The target was a single-stranded DNA-binding protein from Alphaproteobacteria, possibly one domain of it. Its site combined hydrophobic and polar strand residues with a neighbouring helix and loops. The binder was a 69-residue minibinder. All structures and binding effects were computed, and none was tested experimentally.

Target sequence: MQNVVFVGRLAADPQVTDDFGKAVFRLLENRGRDADGADRVVGVNCVSWAKGLNEKVIAPGLASGCEVMAIGAFVDNLYEAREGGQRAAKELVIRSLTVLDWASERSAGVPAAQAA

Starting binder: QKKKKKKKITVFIPSSIDFKEFKKTVLKEFGKKYNITFYDDDDYDYYYSEETKKFFEFILEALIKKLNQ

In the starting model, the binder's first strand paired with the target's backbone at Leu97 and Val99, while its second helix lay across target Val5, Met69 and Ile71. Each mutant was built from, and compared with, the current lead, initially the starting binder.

## Mutant 1: Thr25Glu + Asp43Pro

This pair was predicted to weaken binding. Neither position, in the first helix and a loop respectively, held a steady target contact before or after. Binder Lys66 lost its salt bridge to target Glu67, suggesting an indirect effect.

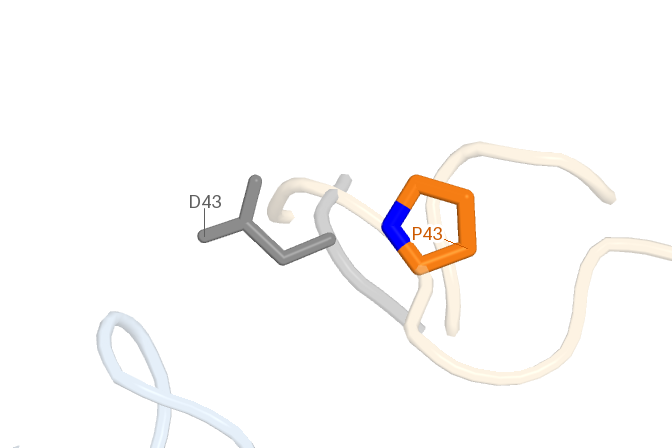
Asp43Pro, with the old binder laid onto the new pose and no target residue near enough to draw; close-ups show old side chains gray, new ones orange and target residues blue. Dashes in these pictures mark polar contacts in a single prediction; the description keeps to bonds found in a majority of the models.

## Mutant 2: Phe12Gln

Phe12Gln came out far behind in the prediction. On the first strand, Phe12 had packed against target Gly52, Leu53 and Val57 and made backbone hydrogen bonds with Ser96 and Leu97. With glutamine, the binder could not be placed reliably. A polar amide probably suited this hydrophobic patch poorly.

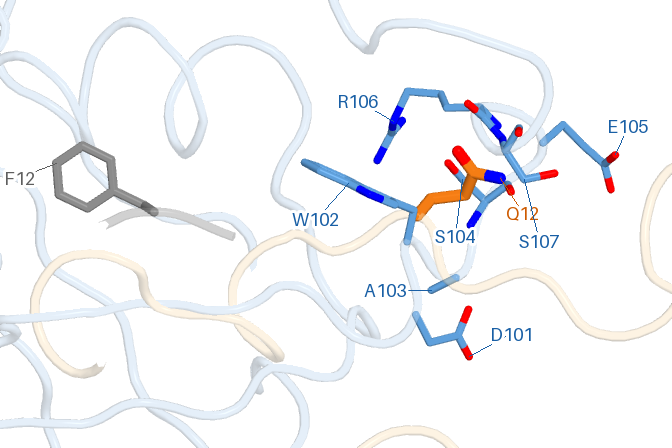
Phe12Gln laid onto the earlier pose, with target Asp101 through Ser107.

## Mutant 3: Lys7Ile + Lys8Arg

The modelled interaction got much weaker. Loop residue Lys7 had rested against target Asp101, and Lys8, on the first strand, against Gly109. Losing a positive charge near aspartate may have mattered, but the mutant's placement was uncertain and the two mutations could not be separated.

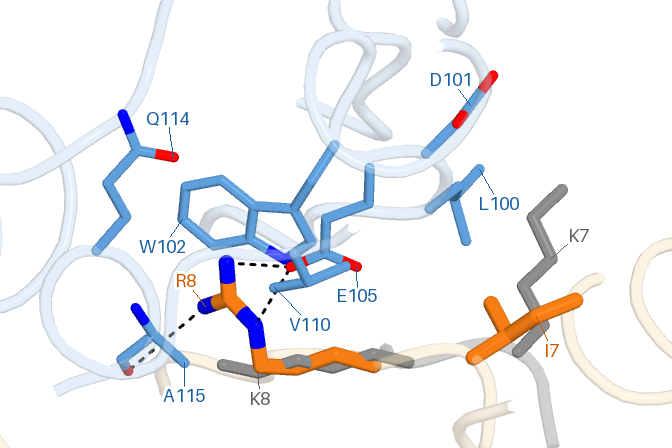
Lys7Ile + Lys8Arg, with target residues including Leu100, Asp101 and Trp102.

## Mutant 4: Glu51Met

Glu51Met was expected to be a weaker binder. This second-helix position had lacked a steady contact, and methionine reached target Met1. However, binder Asp40 and Asp41 lost their hydrogen bonds to target Lys56 and Gly52. The added hydrophobic contact apparently did not compensate.

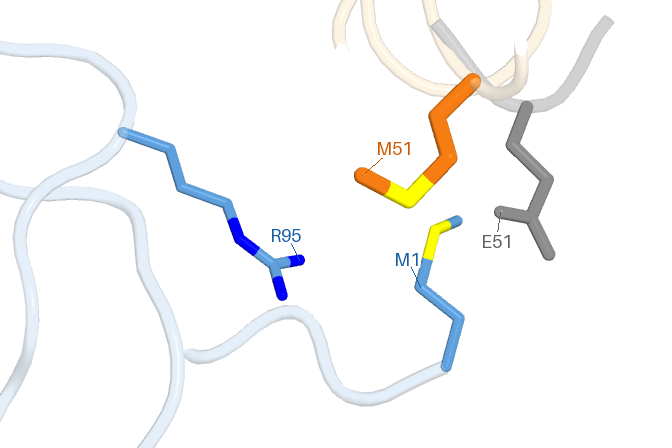
Glu51Met, with target Met1 and Arg95.

## Mutant 5: Pro14Phe + Phe58Trp

These mutations were predicted to weaken binding greatly. Loop residue Pro14 had only grazed target Arg95, whereas phenylalanine packed against it. On the second helix, Phe58 had contacted target Asn3, Val5 and Ile71, but tryptophan kept only Val5. Binder Thr10 also left target Val57, and the Asp40 and Asp41 hydrogen bonds disappeared. The added bulk at either position may have disturbed the fit.

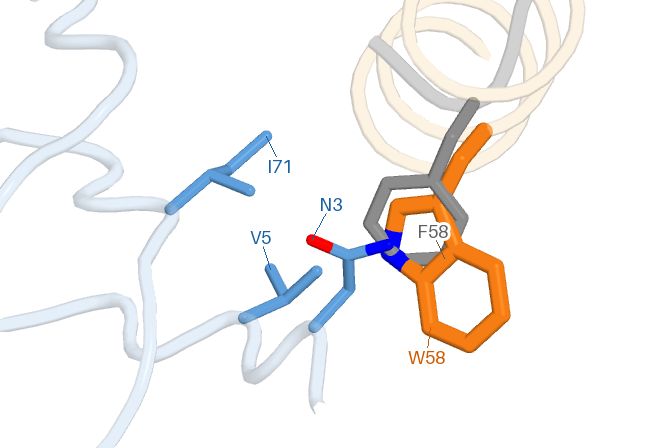
Phe58Trp, with target Asn3, Val5 and Ile71.

## Mutant 6: Val11Asn

The prediction put Val11Asn far behind. Val11 had made only marginal contact with target Leu97 and Thr98, yet its replacement left no trustworthy model of the complex. Valine favors strand conformations much more than asparagine, so the mutation may have unsettled the strand that paired with the target.

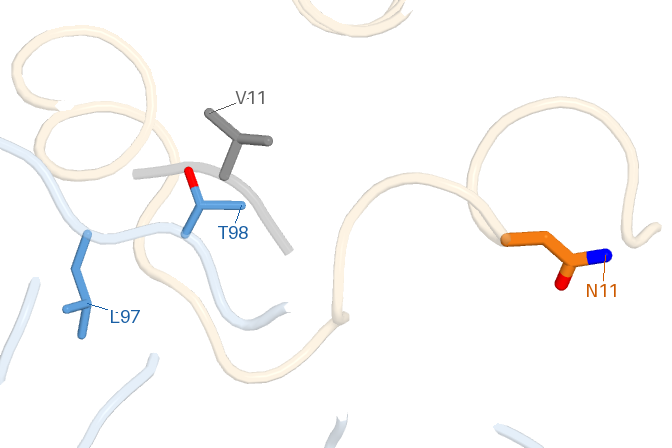
Val11Asn laid onto the earlier pose, with target Leu97 and Thr98.

## Mutant 7: Lys7Phe + Lys66Arg

A much weaker binder was expected from this pair. Lys7 had lain against target Asp101, while Lys66, on the second helix, had formed a salt bridge with target Glu67 and packed against Leu100. No dependable binding arrangement emerged. As in mutant 3, a hydrophobic residue replaced Lys7, which cast suspicion on that change without isolating it.

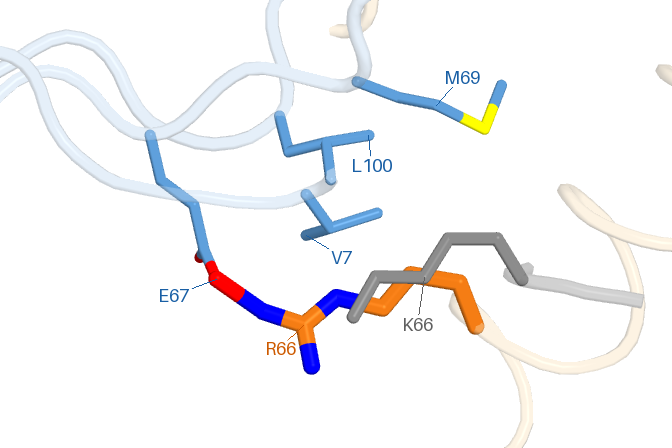
Lys66Arg, with target Val7, Glu67, Met69 and Leu100.

## Mutant 8: Phe58Tyr

Predicted binding was essentially unchanged. Tyrosine preserved phenylalanine's packing on target Asn3, Val5 and Ile71 and added a hydrogen bond to the Asn3 backbone. Elsewhere, binder Glu51 reached target Met1, while Asp41 lost its bond to target Gly52. The similar ring seemed to fit equally well, but the mutation was not kept.

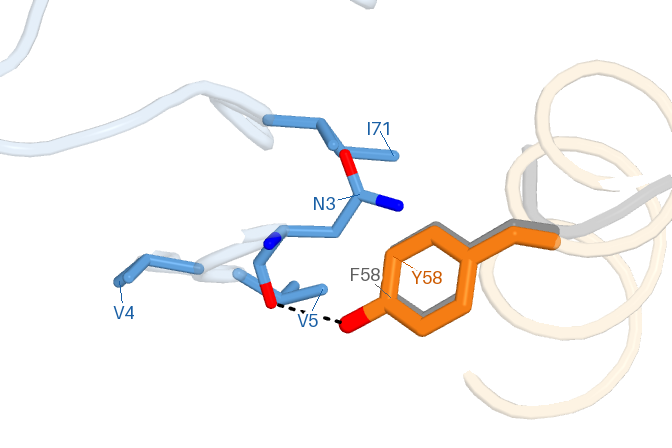
Phe58Tyr, with target Asn3, Val4, Val5 and Ile71.

## Mutant 9: Phe55Leu

Phe55Leu came out ahead in the prediction and became the current lead. On the second helix, Phe55 had touched target Asn3, Ile71, Arg95 and Ser96, whereas leucine touched only Arg95. The binder's Asp41 hydrogen bond and Lys66 salt bridge also disappeared. The contacts did not explain the gain, although a smaller side chain may have let the helix sit more comfortably.

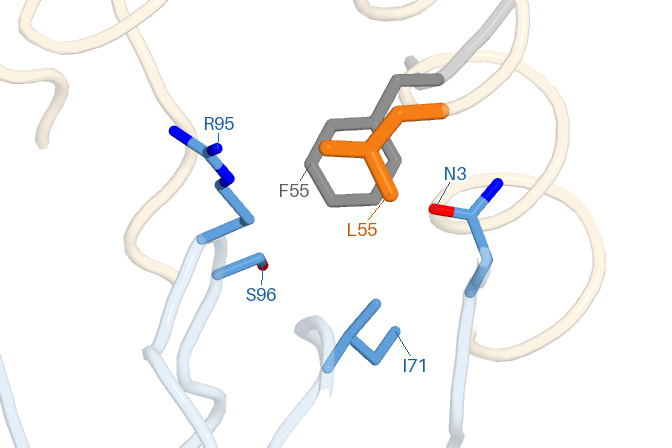
Phe55Leu, with target Asn3, Ile71, Arg95 and Ser96.

## Mutant 10: Asp42Glu

The modelled interaction stayed about the same, so the lead was retained. In that lead, loop residue Asp42 formed a salt bridge with target Lys56. The longer glutamate made no steady contact, suggesting that this bridge contributed little.

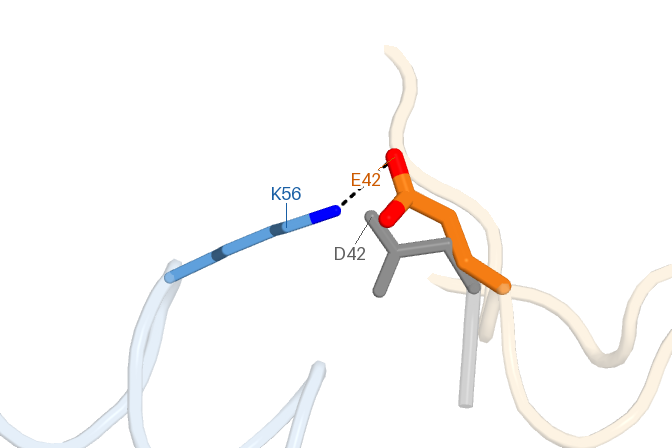
Asp42Glu, with target Lys56.

## Mutant 11: Phe12Ser + Tyr39Lys

Binding was predicted to weaken sharply. In the lead, Phe12 packed against target Ala50, Gly52 and Leu53, and second-strand Tyr39 against target Lys56 and Val57. The mutant could not be positioned with confidence. Both rings facing the target helix were gone, and the new lysine may also have repelled Lys56.

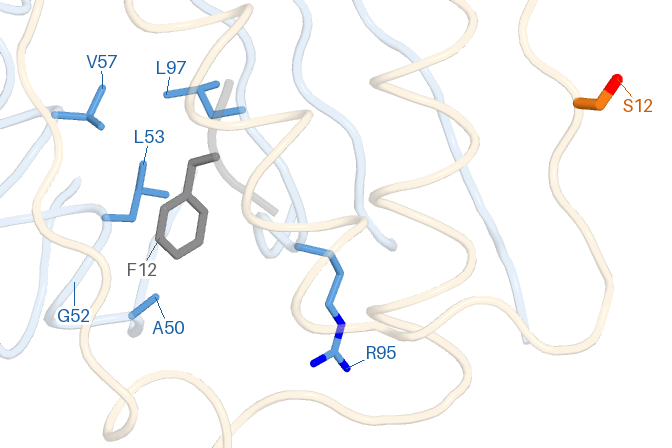
Phe12Ser laid onto the earlier pose, with target residues including Ala50, Gly52 and Leu53.

## Mutant 12: Phe12Leu + Pro14Trp

This mutant fell far behind in the prediction. It replaced the ring lying on target Ala50, Gly52 and Leu53, along with a proline that brushed target Arg95 and Ser96, and its placement was unresolved. Leucine may have been too small, or tryptophan may have disrupted a loop shaped by proline.

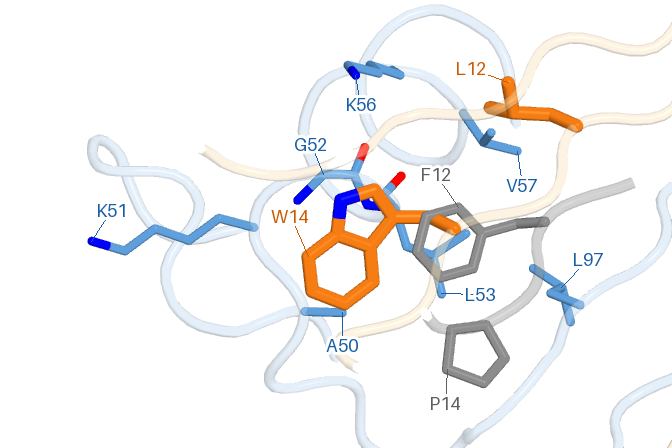
Phe12Leu + Pro14Trp laid onto the earlier pose, with target residues including Leu53, Val57 and Leu97.

## Mutant 13: Phe12Trp + Asp40Thr

The pair was predicted to strengthen binding and joined Phe55Leu in the current lead. Trp12 kept the backbone hydrogen bonds and the packing on target Ala50 and Leu53, giving up Gly52 but adding packing on Val57 and Ser96. Loop position 40 only skimmed target Lys56 before and after. Better coverage by the larger ring was a plausible explanation, although neither mutation was tried alone.

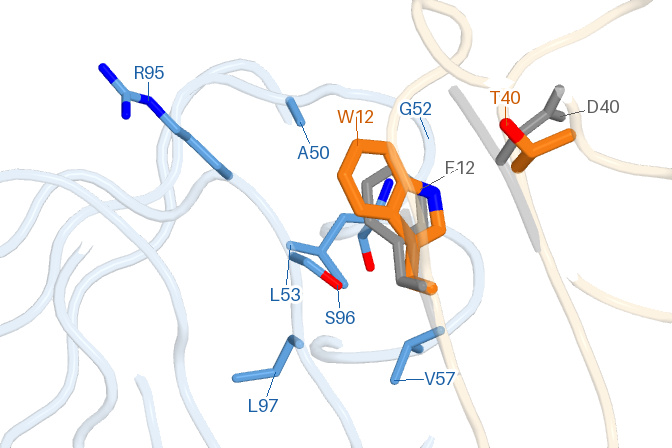
Phe12Trp + Asp40Thr, with target residues including Ala50, Leu53, Val57 and Ser96.

## Mutant 14: Leu67Glu

Leu67Glu was expected to bind far more weakly. Near the end of the second helix, leucine had lightly touched target Leu100, while glutamate made no steady contact. The binder shifted: its Ile59 moved from target Ile71 and Ser96 to Met69, and its Lys7 lost a hydrogen bond to the target's Leu100 backbone. The leucine may have helped hold the helix in place.

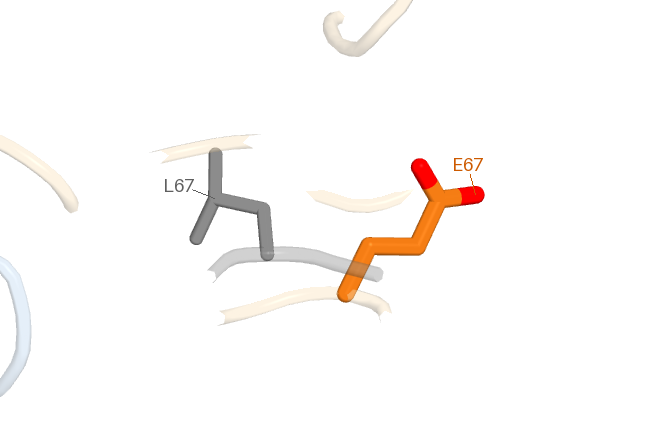
Leu67Glu, with the old binder laid onto the new pose and no target residue within drawing range.

## Mutant 15: Asn35Asp + Phe58Val

With these mutations, the modelled interaction got weaker. Position 35, on the second strand, had no steady contact in either form. Val58 kept target Asn3 and Ile71 but lost Val5. Binder Lys7 lost its hydrogen bond, Lys66 traded target Met69 for a salt bridge with Glu67, and Pro14 gained packing on target Arg95.

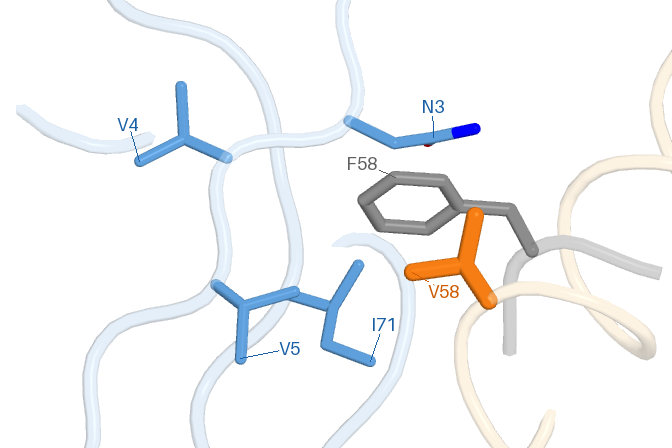
Phe58Val, with target Asn3, Val4, Val5 and Ile71.

## Mutant 16: Phe58Val

On its own, Phe58Val also came out behind in the prediction. Contact with target Val5 again disappeared, and binder Lys7 and Lys66 changed as in mutant 15. The mutation therefore needed no help from Asn35Asp to weaken predicted binding, probably because valine was too short to cover the patch.

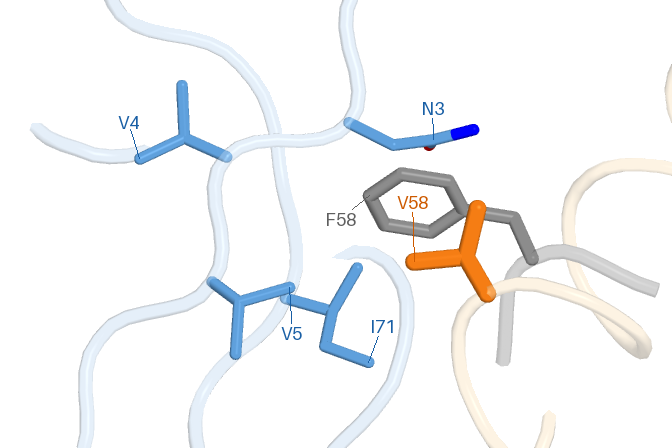
Phe58Val alone, with target Asn3, Val4, Val5 and Ile71.

## Mutant 17: Val11Ile + Asp42Glu

This combination was predicted to weaken binding. Ile11 packed on target Thr98, which valine had only grazed, while Glu42 lost aspartate's faint contact with target Lys56. Binder Leu55 and Leu63 gained packing on target Arg95 and Thr98, respectively, so the contacts offered no clear explanation. Asp42Glu had been neutral in an earlier lead, pointing tentatively to isoleucine.

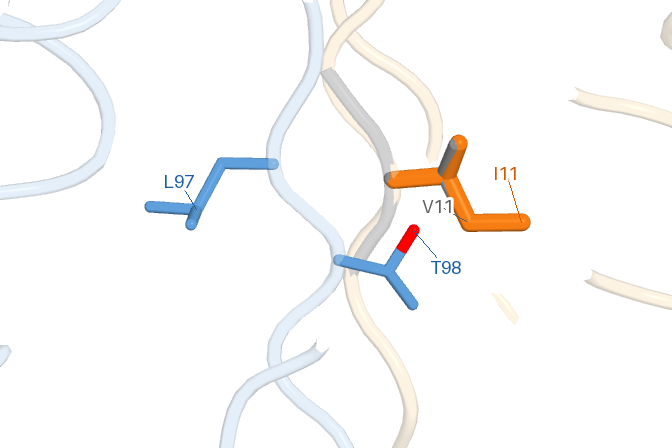
Val11Ile, with target Leu97 and Thr98.

## What the predictions favored

The best design was mutant 13, carrying Phe12Trp + Asp40Thr + Phe55Leu. It was expected to be a far stronger binder than the starting design, and its interface was modelled with confidence.

Final binder: QKKKKKKKITVWIPSSIDFKEFKKTVLKEFGKKYNITFYTDDDYDYYYSEETKKLFEFILEALIKKLNQ

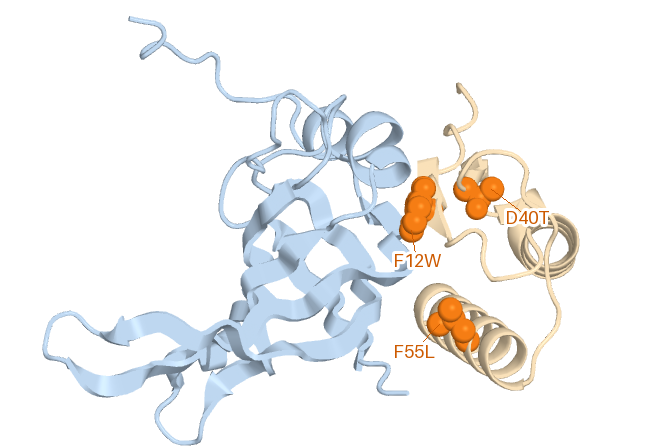
The final complex, with the target pale blue, the binder pale orange and side chains that differ from the start as orange spheres.

The predictions favored a binder strand paired with the target's backbone, Thr10 with Val99 and Trp12 with Leu97. Thr10 also packed against and hydrogen-bonded to target Trp102. Position 11 did best with valine, and position 12 with a large aromatic covering target Ala50, Leu53 and Val57. Nearby, binder Tyr39 lay on target Lys56 and Val57.

On the second helix, the models favored phenylalanine or tyrosine at position 58, spanning target Asn3, Val5 and Ile71, and leucine over phenylalanine at 55. Hydrophobic Ile59, Ala62 and Leu63 covered target Ile71 and Met69, while binder Lys7 and Lys66 lay beside target Leu100.

The predictions argued against glutamine at binder position 12, asparagine at 11, methionine at 51, valine at 58 and glutamate at 67. Replacing Lys7 or Pro14 with bulky hydrophobic residues also looked unfavorable, though only in double mutants. Extra peripheral contacts and salt bridges were unreliable guides, and the models seemed to reward well-fitted hydrophobic packing around an intact strand pairing.